Fitting a nanobody to a cork oak receptor kinase

The surface this nanobody covers is a patch of short strands and the loops around them, mixing prolines and greasy side chains with small polar residues. It belongs to wall-associated receptor kinase-like 15 from Quercus suber, and the sequence used here may be just one domain of that protein.

The target: MIPYPLSTGPSCGDPNYFSFNCNTTSGQVSFIAPSGTYRVASIDPDTRSFLIQVNDRGNPRLNHSLPFNLTSPRNFSTEVTDEVEIVWKPPREPICNTSANCNDWSHSTCKSARDGKRRCLCTFSYRWDGAMLKCRKG

The starting nanobody: QVQLVESGGALVQPGGSLRLSCAASGFTSDIIVARWYRQAPGKEREWVAGMYVKVGEASYEDSVKGRFTISRDDARNTVYLQMNSLKPEDTAVYYCNVVSDDEYWGQGTQVTVSS

The predicted pose of the binder on its target:
């Protein structure tokens, strides 16, 4: 189980974060990039980051339209490392189909958002905090 | 049951063009990414191009940018690599790679760029 917004399928997480695959037998999570498939060594939801194993393949190529960035590109000609850190952009409000989908998201209601999807948008006087994953006053 | 079959490899003169095809069959899960790799004699296999299928945005290795284009035809379940302005250093076996529930590889197609 990987943390919201990260996604291993169309029915979980946020669709813009659907870049992961999970081996159902071993439980191993992989990050799927245009340049390769990389084993995920760890995920830290507090810093919105994960480590991938690159094993001499150099830095992964990432898609600009997707919410993933390298923390700091590594120079493999001067530094030996097996892992690279990737951060994800704070997500938008959670996707919803019914009002019940927003029950876990206090101070929100399921409405149509500007991106053409239904999302748990914050109610009056509250603003979405994607870093804290909640609606906050102010 | 899942099969990837590459075609379109040929002998071509420098400056020429080729279009490689990768026919995919037997998939029961959504395809996440499609990629092309190549391996020249005596060298390690290297990534050439890739695209997230759902988003449609492509990425390329620096040496092929502007010359190669990866694309997909959903109706035919086929991935293409259009190669223009071919150079002798593009000579390699080209491999199709697809990730869905698992990672799949084709058997390769030979591209030779020589006068």

Residues are numbered sequentially along each chain, with no antibody numbering scheme. All structures and binding outcomes here are predictions, with no experimental measurement behind them. Each trial makes one or more substitutions in the running best and is compared with it.

Trial 1 is G50->R, in the binder's CDR2, and predicted binding is sharply reduced. The glycine only grazes target P34, and with arginine the calculation cannot settle on a bound arrangement. A long, charged side chain probably has no room so close to the proline.

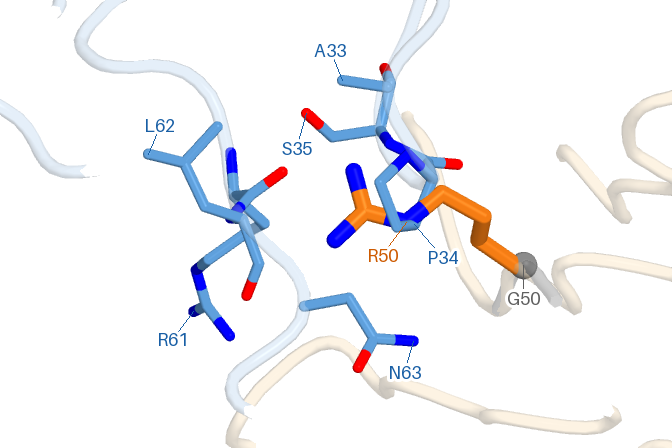
G50->R laid onto the earlier pose near target P34, S35 and R61, with the old residue in gray, the new one in orange and target residues in blue. Throughout, dashed lines are the polar contacts of just the one model drawn; the text goes by what most predictions agree on, which may be fewer bonds.

Trial 2, G50->L/Y52->R/E103->R, is strongly disfavored by the calculation, and the binder has no reliable placement. In the starting design, its Y52 hydrogen bonds to the backbone of target I32 and rests against I32, A33, P34, N63 and L66. Binder E103, in CDR3, just brushes target T37. Losing the ring and filling position 50 could both hurt, but their effects cannot be separated.

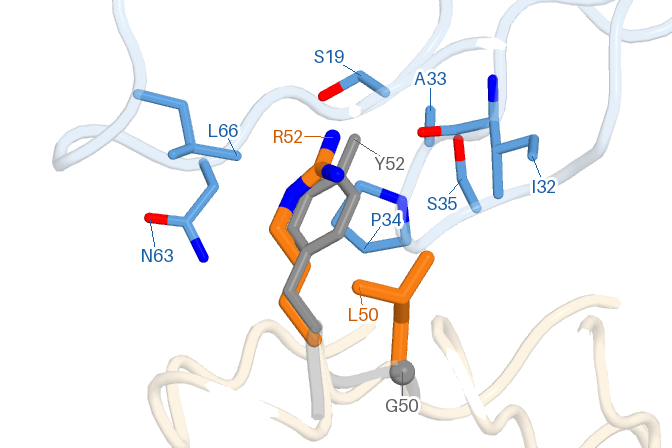
Y52->R and G50->L laid onto the earlier pose, beside target I32, P34, N63 and L66.

In trial 3, I32->T in CDR1 leaves predicted binding essentially unchanged. The binder's isoleucine lies against target F18 and the target's own I32, whereas the smaller threonine hardly reaches F18. Binder Y52 also loses its packing against target I32, while binder E57 meets target H64 and binder E103 hydrogen bonds to T37. These gains may offset the losses. The starting design remains the running best.

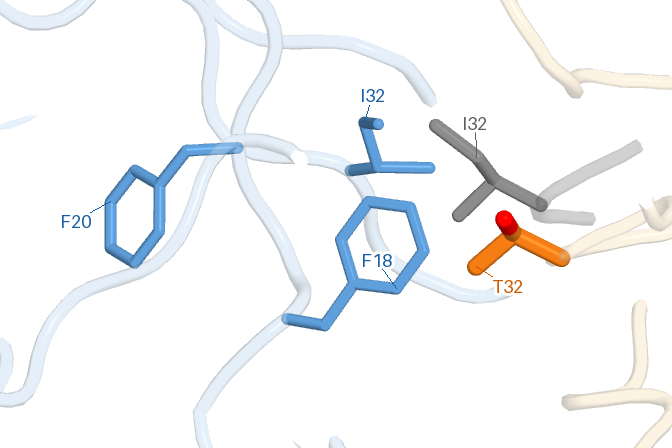
I32->T in the binder, with target F18, F20 and I32.

Trial 4 combines D30->S/Y52->K/E103->S, and computed binding goes down steeply. No trustworthy complex emerges. Binder D30 has only a glancing contact with target P10 to lose, while lysine at 52 replaces a broad ring with a flexible, charged chain. That seems a poor match for target I32 and P34, though either serine could also contribute.

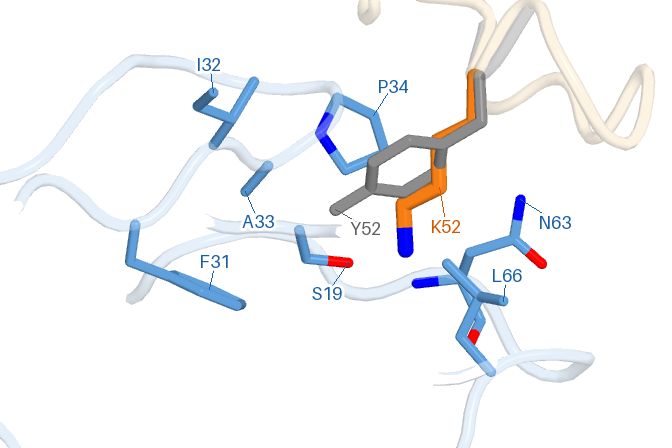
Y52->K laid onto the earlier pose, among target I32, A33, P34 and L66.

With R35->H/Y52->I/E57->N in trial 5, the modelled interaction gets much weaker, and the binder's position is again uncertain. Its R35, in CDR1, normally hydrogen bonds to the backbone of target A33, P34 and G36 and to T37, a span that histidine is probably too short to cover. The Y52 ring goes too, as does the glutamate at 57 that bonds to target S65, so no one substitution can be blamed.

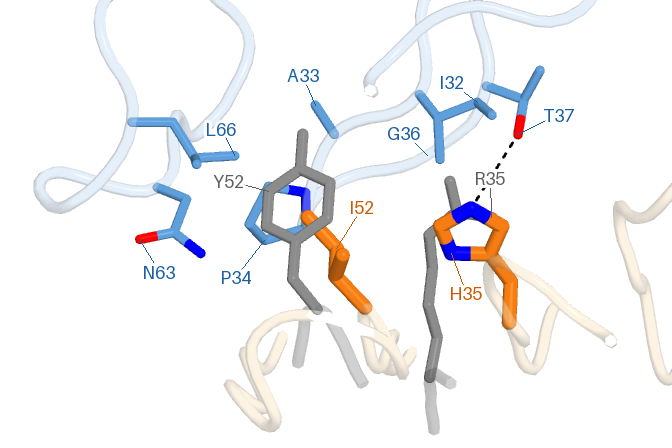
R35->H and Y52->I, with target I32, A33, P34, G36 and T37.

Trial 6 tries K54->M in CDR2, and predicted binding is improved. The lysine makes no lasting contact, but methionine settles against target P10, P15 and F18. Two prolines and a phenyl ring form a nonpolar patch, which plausibly suits an uncharged, flexible side chain. Nearby, binder Y52 gains a hydrogen bond to target S19, and binder E57 shifts its packing from N63 to L66. This design becomes the running best.

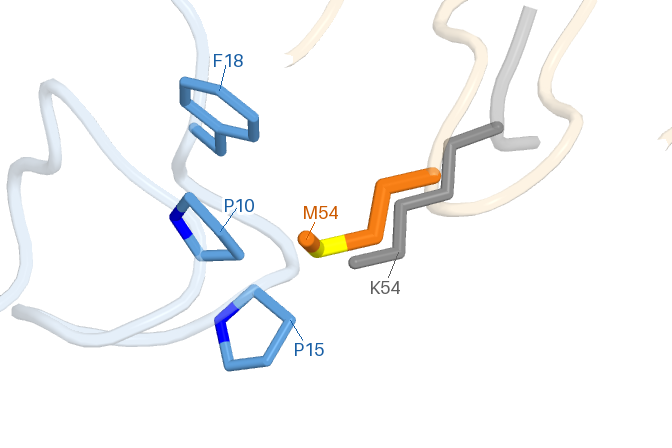
K54->M beside target P10, P15 and F18.

For trial 7, E103->V, the predicted effect is strongly negative. The glutamate has only a faint contact with target T37, yet with valine there is no dependable docking at all. So light a contact does not explain a loss this large.

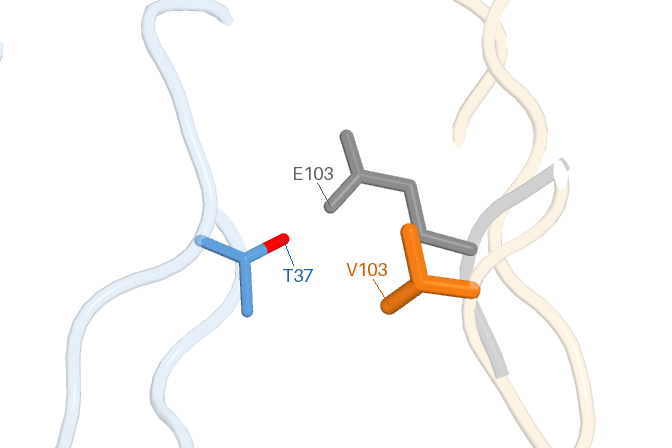
E103->V next to target T37.

Trial 8, M54->V/D101->S, is favored by the calculation. Valine keeps the contact with target F18 but gives up P10 and P15. In CDR3, serine at 101 skims target N21 just as aspartate did, and binder D62 loses its salt bridge to target R61. These contacts offer no clear reason for the gain, and neither substitution can be credited alone. Both are carried forward.

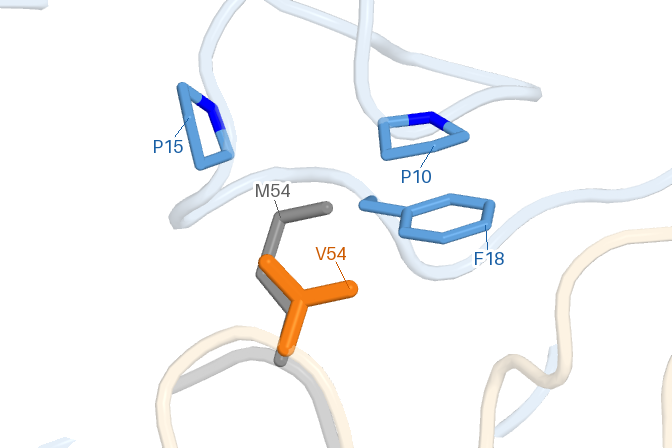
M54->V with target P10, P15 and F18.

Trial 9 makes A34->V/V54->M, and computed binding goes down. Binder position 34, in CDR1, has no consistent contact with the target as either residue. Methionine reaches target P15 as well as F18, while binder V55 loses its contact with N16. The cause is unclear, and the trial 8 design stays the running best.

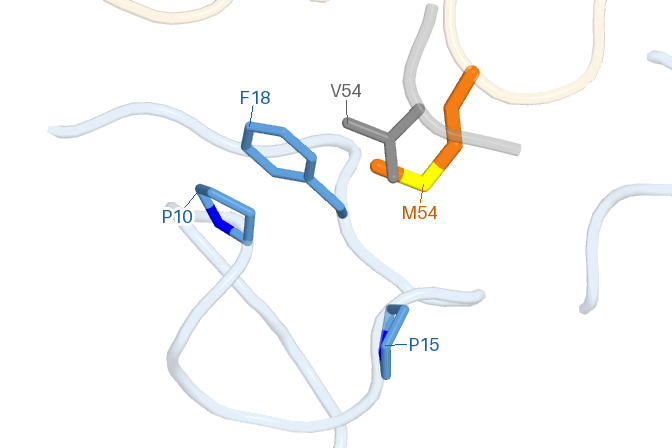
V54->M with target P10, P15 and F18.

In trial 10, E103->Y, predicted binding is greatly reduced. In the running best, this glutamate now hydrogen bonds to target T37, and with tyrosine the binder finds no convincing position. Since both a small nonpolar residue and a large aromatic one fare badly here, the glutamate's charge or hydrogen bonding may matter more than its modest contact suggests.

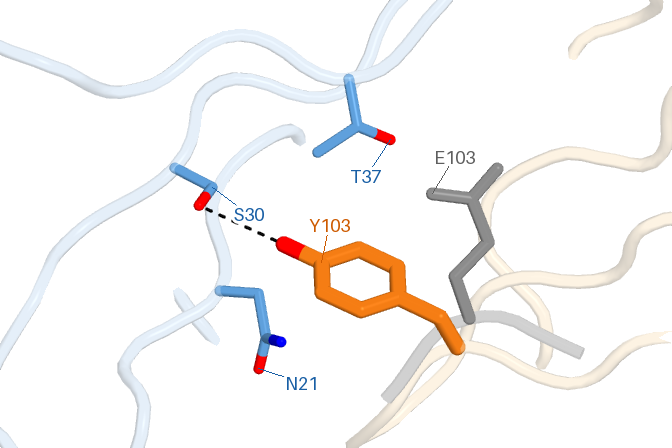
E103->Y near target N21, S30 and T37.

Trial 11 is R35->W, and the modelled interaction gets far weaker. Tryptophan lies against target I32, A33 and P34 but makes none of arginine's hydrogen bonds. The binder's framework residues Y37 and W47 also lose their bonds to the backbone of target S35 and P34. This turn in the target seems to need hydrogen bond donors in the right places, and added bulk does not make up for them.

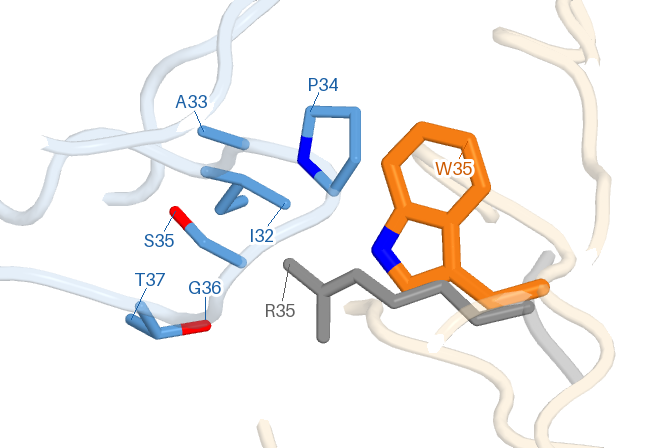
R35->W against the target stretch from I32 to T37.

The predicted effect of trial 12, D30->E/Y52->L/S101->E, is negative. Glutamate at 30 keeps aspartate's contacts with target P10 and F18, and glutamate at 101 only brushes N21, C22 and N23. Leucine at 52 still covers target I32, P34 and L66, but lacks tyrosine's hydrogen bonds to S19 and the I32 backbone. Binder S59 and E103 lose their bonds to target N63 and T37, although the salt bridge to R61 returns. The lost hydrogen bonds are a plausible cause, but no substitution is tested alone.

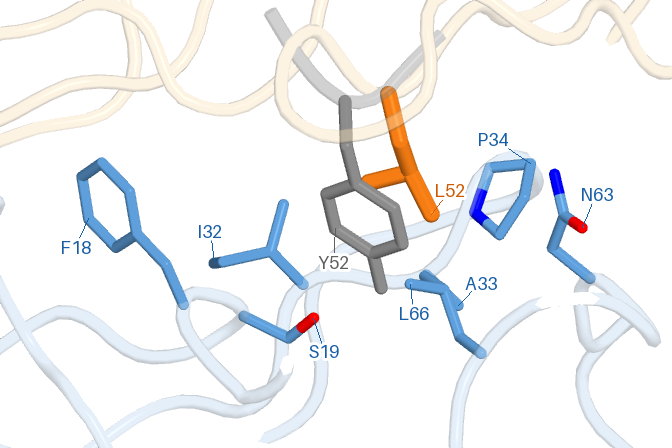
Y52->L among target S19, I32, P34 and L66.

Trial 13 pairs A34->V/E57->N, and computed binding stays about level. Valine at 34 again stays clear of the target. Asparagine at 57 keeps the hydrogen bond to target S65 while giving up the packing against L66, which suggests that a negative charge is not needed there. Neither substitution is kept.

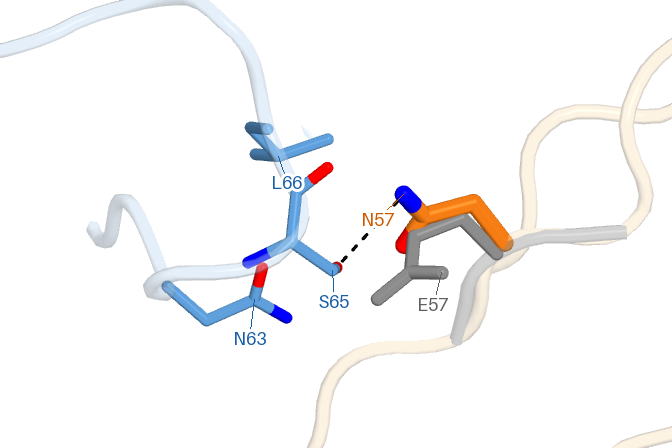
E57->N with target N63, S65 and L66.

With V33->I/V54->M/G56->S in trial 14, the modelled interaction gets stronger. In CDR1, the longer isoleucine keeps valine's contact with target I32 and extends to P34. Methionine at 54 covers target P10, P15 and F18, while serine at 56 makes no regular contact, like the glycine before it. Binder Y52 and E57 lose their hydrogen bonds to target S19 and S65. Wider nonpolar packing may outweigh those losses, though V54->M is also part of the disfavored trial 9, so the credit belongs to the set. All three enter the running best.

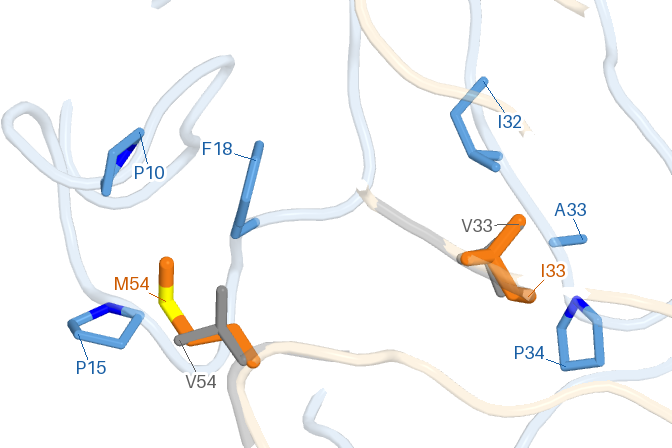
V33->I and V54->M, with target P10, P15, F18, I32 and P34.

Trial 15, R35->P, is heavily disfavored by the calculation. Proline makes only slight contact with target P34 and has no donor to replace arginine's bonds to A33, P34, G36 and T37. Binder S59 and E103 also lose their hydrogen bonds to target N63 and T37. As with tryptophan, the likely problem is the missing network around the turn, and proline may strain the binder's backbone as well.

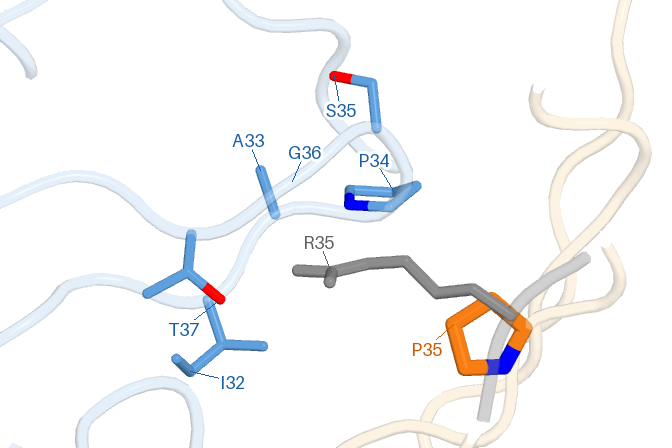
R35->P beside target A33, P34, G36 and T37.

The best design overall comes from trial 14 and differs from the start by V33->I/K54->M/G56->S/D101->S. Its predicted binding is greatly improved over the starting design, and its interface is modelled with confidence.

The final nanobody: QVQLVESGGALVQPGGSLRLSCAASGFTSDIIIARWYRQAPGKEREWVAGMYVMVSEASYEDSVKGRFTISRDDARNTVYLQMNSLKPEDTAVYYCNVVSSDEYWGQGTQVTVSS

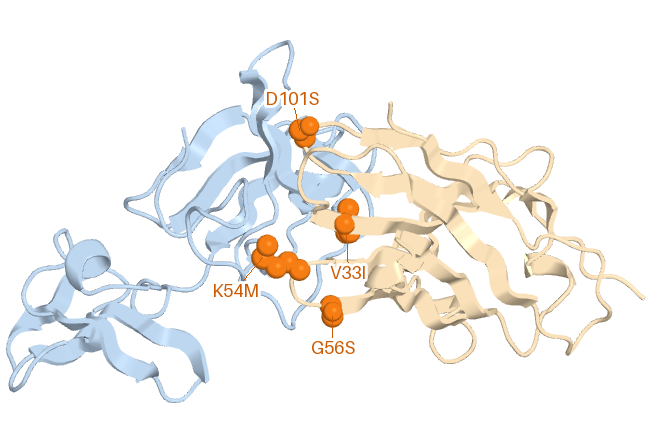
The final complex, with the target in pale blue, the binder in pale orange and side chains that differ from the start as orange spheres.

The predictions favor a binder that grips the target's stretch from I32 to T37 with both hydrogen bonds and nonpolar packing. Arginine at binder position 35 supplies bonds to the turn, supported by framework Y37 and W47. Tyrosine at 52 offers a ring and a hydroxyl together, and every design that replaces it is disfavored, though always with other substitutions present. Binder I33 and V99 add packing against target I32. The target's P10, P15 and F18 patch appears to prefer a nonpolar side chain at binder position 54, with methionine favored over lysine and no consistent winner between methionine and valine.

The calculation also favors keeping glutamate at binder position 103, near target T37, and glycine at 50, near P34. Positions 32 and 57 look more forgiving. The changes to avoid are tryptophan or proline at 35, valine or tyrosine at 103, and arginine at 50, each of which sharply reduces predicted binding on its own.